Recognition of a GOLD domain by a designed minibinder

A serine on an exposed strand marked the middle of the site. In the starting model, its backbone paired with a strand of the binder while it also formed a hydrogen bond with a side chain from the binder's helix. This serine belonged to the target, a GOLD domain-containing protein from Nematocera. All structures and changes in binding described here were computed, and none was measured.

The target sequence was: MFRLAPNTQKCLRDEMQGNQIVAGEYEITNAPGQKIDYVVRDTKGHILAQKEDISKGKFSFTSEVYDTFEICFISQVPPSYRGIEQEVALDVKKGIETKSYEGVSQIFVDF

The 64-residue binder began as: MTDEEIDKLAALYQIRYEKGVLAVGIEFPEDGADLSFEDVMQVHAVMMRRARRYVRRLLAEAAQ

This is the structural model for those sequences.
Amino acid sequence: MFRLAPNTQKCLRDEMQGNQIVAGEYEITNAPGQKIDYVVRDTKGHILAQKEDISKGKFSFTSEVYDTFEICFISQVPPSYRGIEQEVALDVKKGIETKSYEGVSQIFVDF
Amino acid sequence: MTDEEIDKLAALYQIRYEKGVLAVGIEFPEDGADLSFEDVMQVHAVMMRRARRYVRRLLAEAAQ
């Protein structure tokens, strides 16, 4: 959990192994009249996930190659509005798909 | 999750295949916000397998 000041952005960086599943869950303090957007990018410039005007949700992504990624939360407050600080709860988990068959894979969450 | 629920969410996945690198991702819909991490991984694993199969098929057709 971290705080995000009006009209600022905060980014969290982490790494992913090739074929590793990264899943995130977020929840944002409700603040009518202002919004938070998020975007996840890798070093190649790909947008792996994004959404505008978020409150509570989930995303997941993977890439076939090792990379690092950046999850950015962007506060957007209209110029005529003073705005408030909002709290961002973000939980990120990583898993590795078990494979070797056509059925549903078991995924082990790794620390 | 049922197979039908998984299929519905799998249709929302974005697939990127650029310069030989496959990447997939999703922002789950509002009614999916209560999914457990295990459910998310289950859907994602299914979509990854489907995306790999799809790309393999495209590459085979392009080689003809």

The binder's second strand and the loop after it ran alongside the target, with the backbones of binder L22, V24, I26 and F28 bonded to those of target E64, T62, S60 and K58. Its second helix lay over target I21, A23, the central S60 and their neighbours, and its first strand reached target H46 and I47. Each step made one or two swaps in the running best, initially the starting design, and was judged against it.

The first swap, I26W, weakened predicted binding. Binder I26, in the second strand, held target S60 through a hydrogen bond between backbones, and tryptophan kept that bond without adding a contact. The interface therefore did not explain the loss, although the large indole may have fitted poorly within the binder itself. Isoleucine stayed.

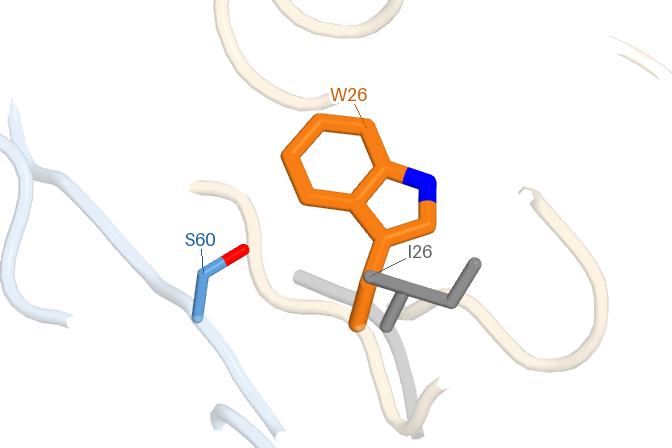
The I26W swap beside target S60, with the old side chain in gray, the new one in orange and target residues in blue. The close-ups each come from a single predicted structure, whose polar contacts are dashed; a bond that most other predictions lack is treated as absent in the text.

For H44Y, the predicted outcome against the running best was a large loss. Binder H44, on the second helix, had rested against target I21, S60, F61 and T62 and formed a hydrogen bond with S60. With tyrosine there, the binder could not be placed reliably on the target. The longer aromatic side chain probably overfilled this space and could not reproduce the bond. The swap was dropped.

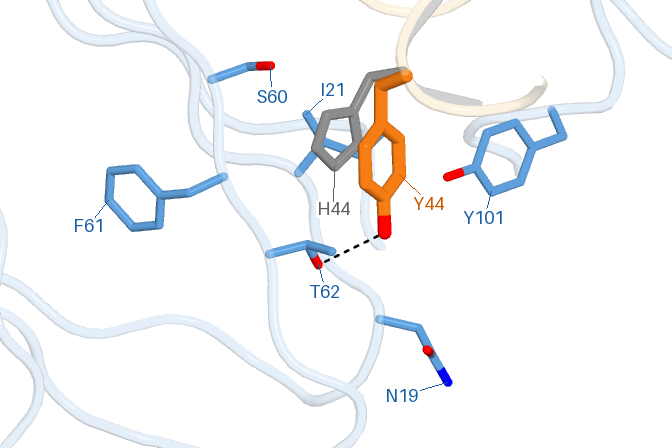
The H44Y swap among target N19, I21, S60, F61, T62 and Y101.

Introducing L22M brought an improvement in predicted binding. Like leucine, methionine at this second-strand position lay against target E64 and bonded to it through the backbone. The binder shifted as a whole, however, and its E27 gained a salt bridge with target K51. The benefit may have come from that resettling, since the local contacts were the same. This design became the running best.

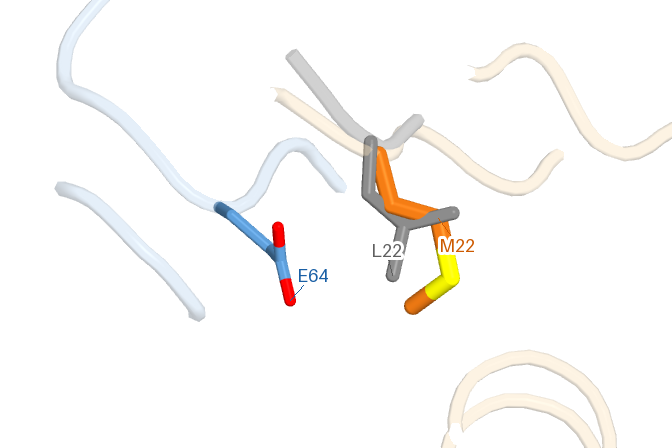
The L22M swap next to target E64.

Together, Q14R and H44Q strengthened modelled binding. On the binder's first strand, Q14 had bonded to the backbone of target I47, whereas the longer arginine lay along target I47, L48 and Q50. On the helix, Q44 kept the packing of histidine and its bond to target S60, and added a hydrogen bond to target T62. A flexible amide that both donates and accepts hydrogen bonds is well suited to neighbouring hydroxyl groups. Elsewhere, binder M48 met target E64, binder K19 came near the similarly charged target K44, and binder E27 lost its new salt bridge. Neither swap could be credited alone, and both were carried forward.

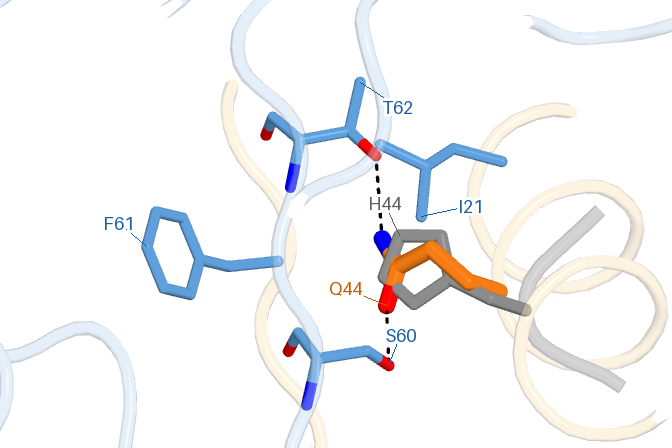
The H44Q swap with target I21, S60, F61 and T62.

Compared with the running best, M22H came out as a large predicted loss. Histidine preserved the strand pairing with target E64 and even added hydrogen bonds to target S63 and E64. On the first strand, though, binder R14 left target I47 and L48, and binder R16 traded its packing against target H46 for a bond to the I47 backbone. The local gains may have been outweighed by loosening of the neighbouring strand. Methionine was retained.

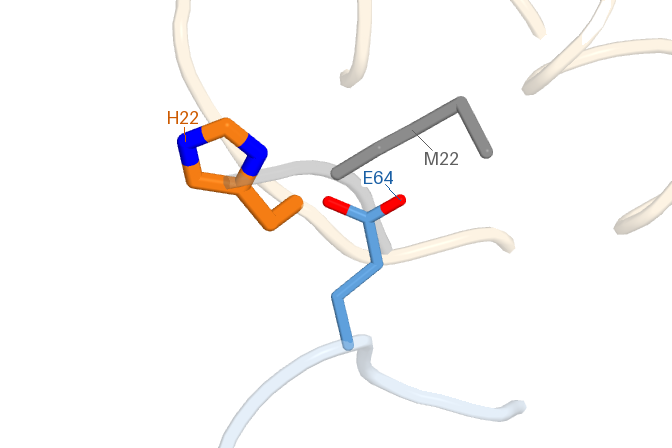
The M22H swap beside target E64.

Putting in G25L produced a decline in computed binding. Binder G25, in the second strand, had only grazed target L48, S60 and F61. Leucine reached target V40, L48, A49 and F61, an apparently good hydrophobic match. Yet binder R14 lost its packing against target I47 and Q50, as did binder R16 against target H46. The added bulk seemed to displace the first strand, and glycine stayed.

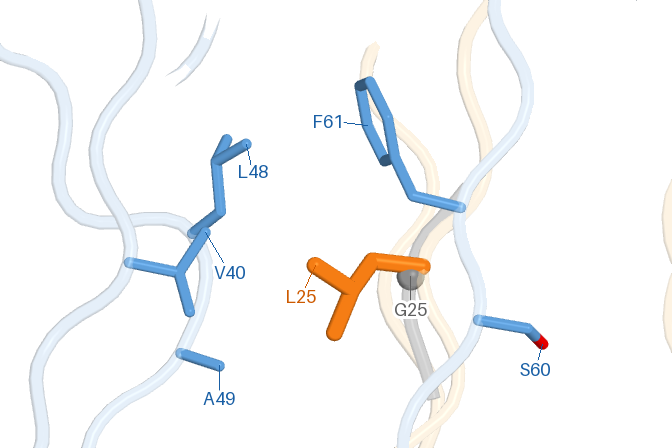
The G25L swap facing target V40, L48, A49, S60 and F61.

The pair I26L and Q44R greatly weakened predicted binding. Binder I26 had paired with target S60, and binder Q44 had bonded to target S60 and T62, but the variant gave no dependable model of the complex. Arginine may have been too large for position 44, as tyrosine appeared to be. Leucine also favors strands less than isoleucine does, so either swap could have contributed. Neither was kept.

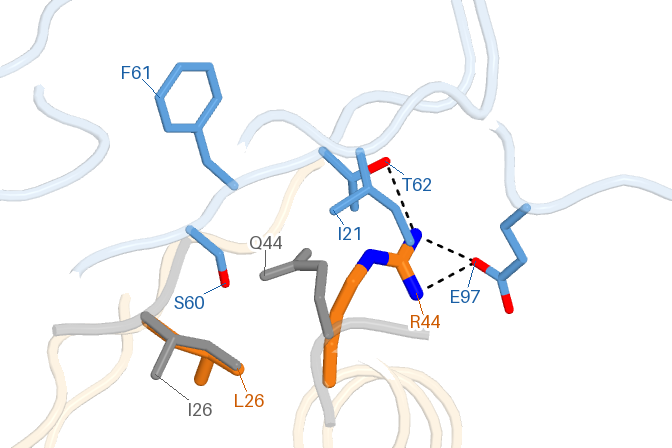
The Q44R and I26L swaps with target I21, S60, F61, T62 and E97.

The computed result for R16M with K19N, set against the running best, was a large loss. Binder R16, on the first strand, had formed a salt bridge with target D42 and leaned on target H46, while binder K19 sat in a loop near target K44. Asparagine might have been expected to relieve that repulsion, but the binder's placement became uncertain. Loss of a polar group at 16 or a changed turn at 19 could have been responsible, and both swaps were discarded.

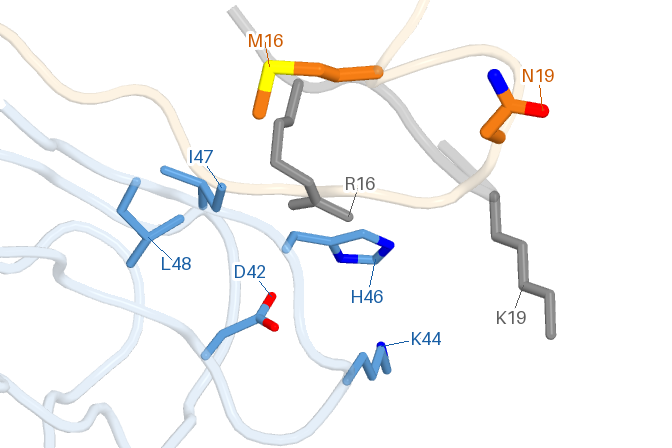
The R16M and K19N swaps near target D42, K44, H46, I47 and L48.

Introducing V40E and A45L led to a steep decline in predicted binding. Both lay on the binder's second helix, where V40 had brushed target A23, K58 and S60, and A45 had touched target E97. Although glutamate could in principle pair with target K58, no trustworthy arrangement emerged. A partly buried charge or crowding by leucine were plausible causes that this step could not separate. The running best stood.

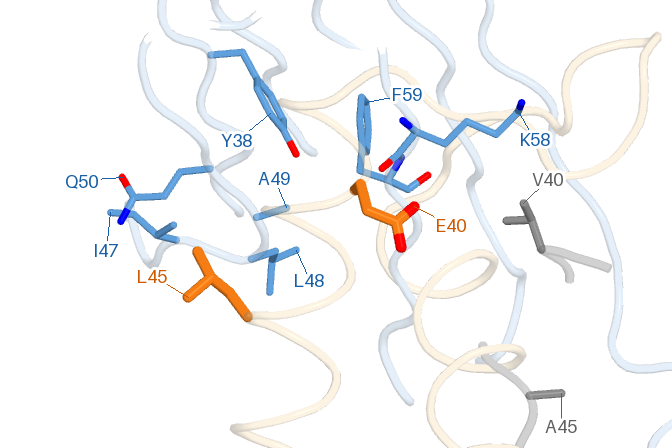
The V40E and A45L variant laid onto the earlier design's pose, with target Y38, I47, L48, A49, Q50, K58 and F59.

The swaps R53I and R56L left predicted binding about the same. Toward the end of the second helix, binder R53 had rested on target F111, and binder R56 had skimmed target F108 and D110. Isoleucine only just reached target V104, leucine found no lasting partner, and binder R52 lost its bond to target N19. These peripheral contacts apparently counted for little. The arginines remained.

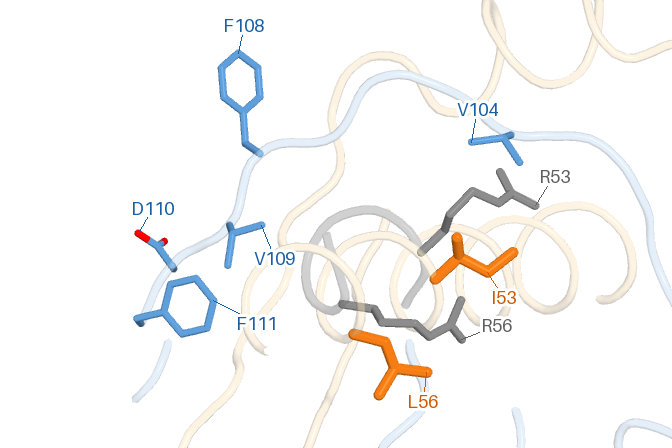
The R53I and R56L swaps near target V104, F108, V109, D110 and F111.

For F37L, the comparison with the running best gave a predicted loss. The ring of binder F37, on the second helix, had covered target A23 and K93, and leucine retained only K93. A broad aromatic face can span a small residue and the hydrocarbon stem of a lysine, which leucine probably lacked the reach to do. A new salt bridge from binder E30 to target K51 did not make up the difference, and phenylalanine stayed.

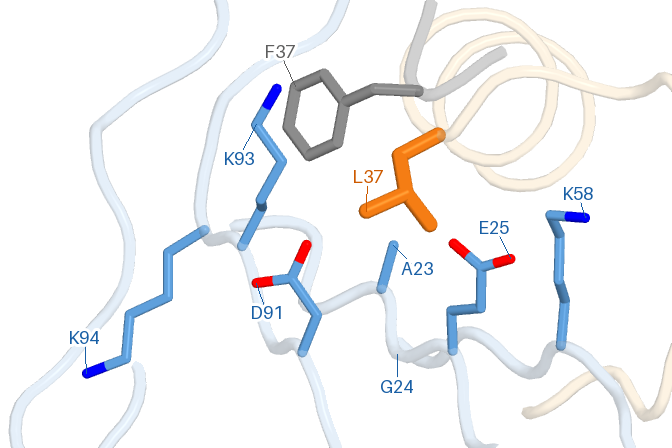
The F37L swap over target A23, G24, E25, K58, D91, K93 and K94.

Making the swap R16H yielded an improvement in modelled binding. Histidine gave up the salt bridge with target D42, but stayed against target H46 and bonded to the backbone of target I47. Binder E27 exchanged its bond to target Y26 for contacts with target A49 and Q50, and binder K19 no longer sat close to target K44. A compact polar ring may have seated the first strand more comfortably than the long arginine. H16 joined the running best.

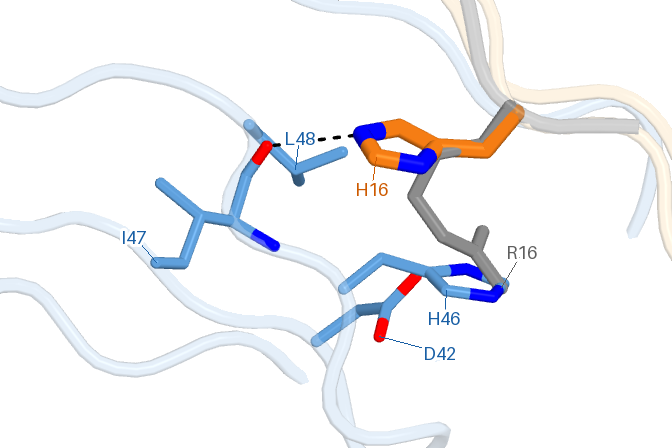
The R16H swap with target D42, H46, I47 and L48.

Combined, M22L and Q42E strengthened predicted binding. Leucine returned to the second strand with the same contacts to target E64 as methionine, and helix position 42 had no persistent contact with the target before or after. The contacts thus offered no explanation. Methionine's earlier advantage might suggest that glutamate helped, but the surrounding binder had changed since then, and Q42E was not tested alone. Both swaps were adopted.

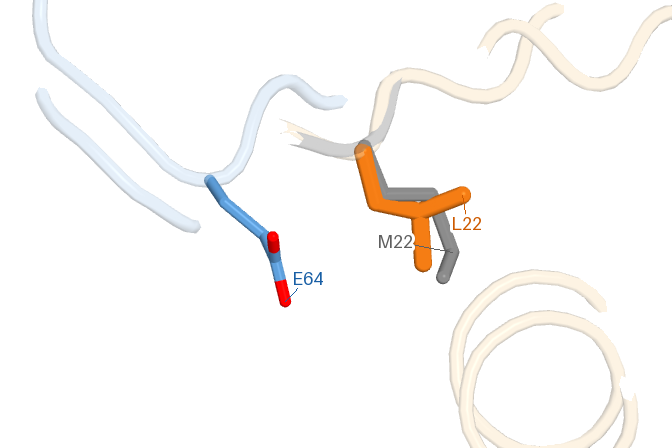
The M22L swap beside target E64.

Relative to the running best, the predicted outcome of A45T was a wash. Binder A45, on the second helix, by then made only glancing contact with target I21 and E97. Threonine settled against E97, while binder M41 traded target K94 for I96. There appeared to be room for a slightly larger residue but no reward for it, so alanine was kept.

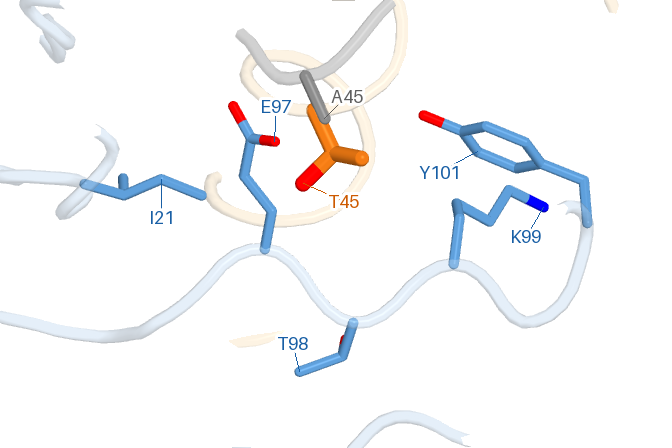
The A45T swap near target I21, E97, T98, K99 and Y101.

Introducing E30D gave no appreciable shift in computed binding. Glutamate and aspartate in this binder loop each formed a salt bridge with target K51. The flexibility of the loop and the lysine probably absorbed the difference in length. Glutamate remained.

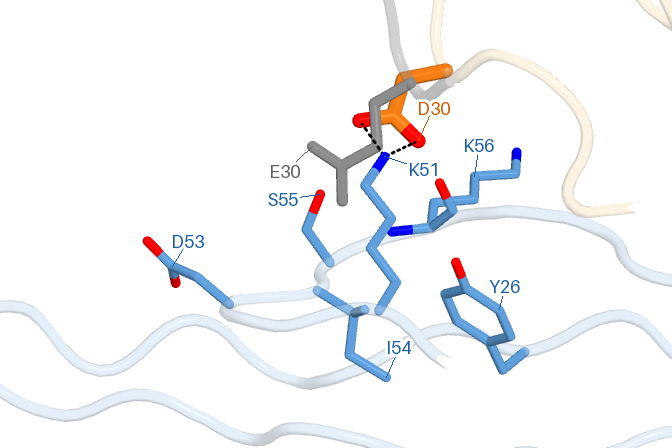
The E30D swap with target Y26, K51, D53, I54, S55 and K56.

The swap M47Q weakened predicted binding. Neither residue at this position on the second helix stayed in touch with the target, so the contacts did not account for the result. Methionine may have helped hold the helix against the binder's own strands, a role less suited to a polar amide. It was retained.

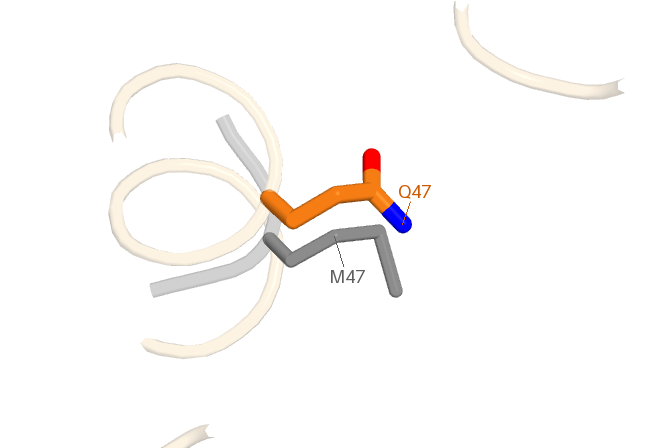
The M47Q swap, with no target residue close enough to be drawn.

For I15M, the predicted result against the running best was a large loss. Binder I15, on the first strand, had no sustained contact with the target, yet with methionine the complex could not be modelled with confidence. The cause was presumably indirect, since a branched isoleucine favors strand structure and may have braced the segment bearing binder R14 and H16. The swap was rejected.

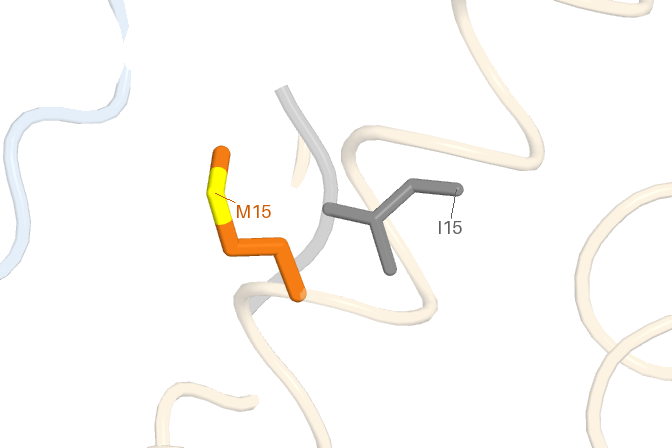
The I15M variant laid onto the earlier design's pose, with no target residue close enough to be drawn.

The best design overall carried Q14R, R16H, Q42E and H44Q, with position 22 back at leucine. It was predicted to bind far better than the starting design, and its interface was modelled with confidence.

Its sequence was: MTDEEIDKLAALYRIHYEKGVLAVGIEFPEDGADLSFEDVMEVQAVMMRRARRYVRRLLAEAAQ

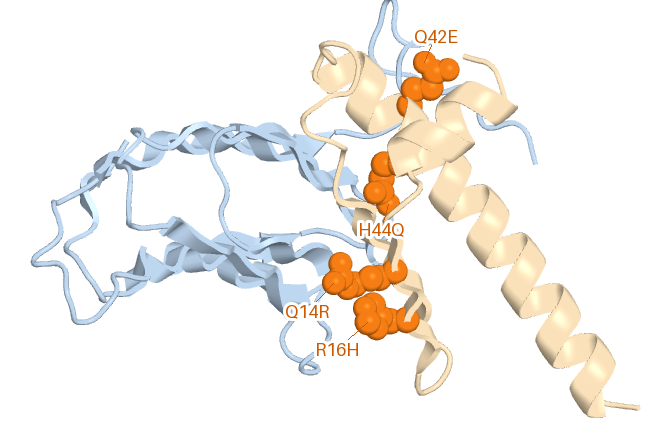
The whole final complex, with the target in pale blue, the binder in pale orange and the side chains that differ from the start as orange spheres.

Taken together, the predictions favored a binder built on backbone pairing with the target strand from K58 to E64, through binder positions 22, 24, 26 and 28. They preferred leucine or methionine to histidine at 22, glycine to leucine at 25, and isoleucine to tryptophan at 26. On the helix, they favored an aromatic ring at 37 over target A23 and K93, and a polar residue of moderate size at 44, where glutamine bonded to target S60, T62 and the backbone of F61. Binder M41 and M48 supplied the surrounding packing. On the first strand, the favored design laid arginine at 14 along target I47 and L48, and histidine at 16 against target H46. Either acid served at binder position 30, opposite target K51.

The predictions argued against bulky residues at binder position 44, against V40E combined with A45L or R16M with K19N, and against the swaps tried at binder I15 and M47, which probably supported the fold. Extra local contacts did not improve predicted binding when they came at the cost of the first strand's packing against target H46, I47 and L48.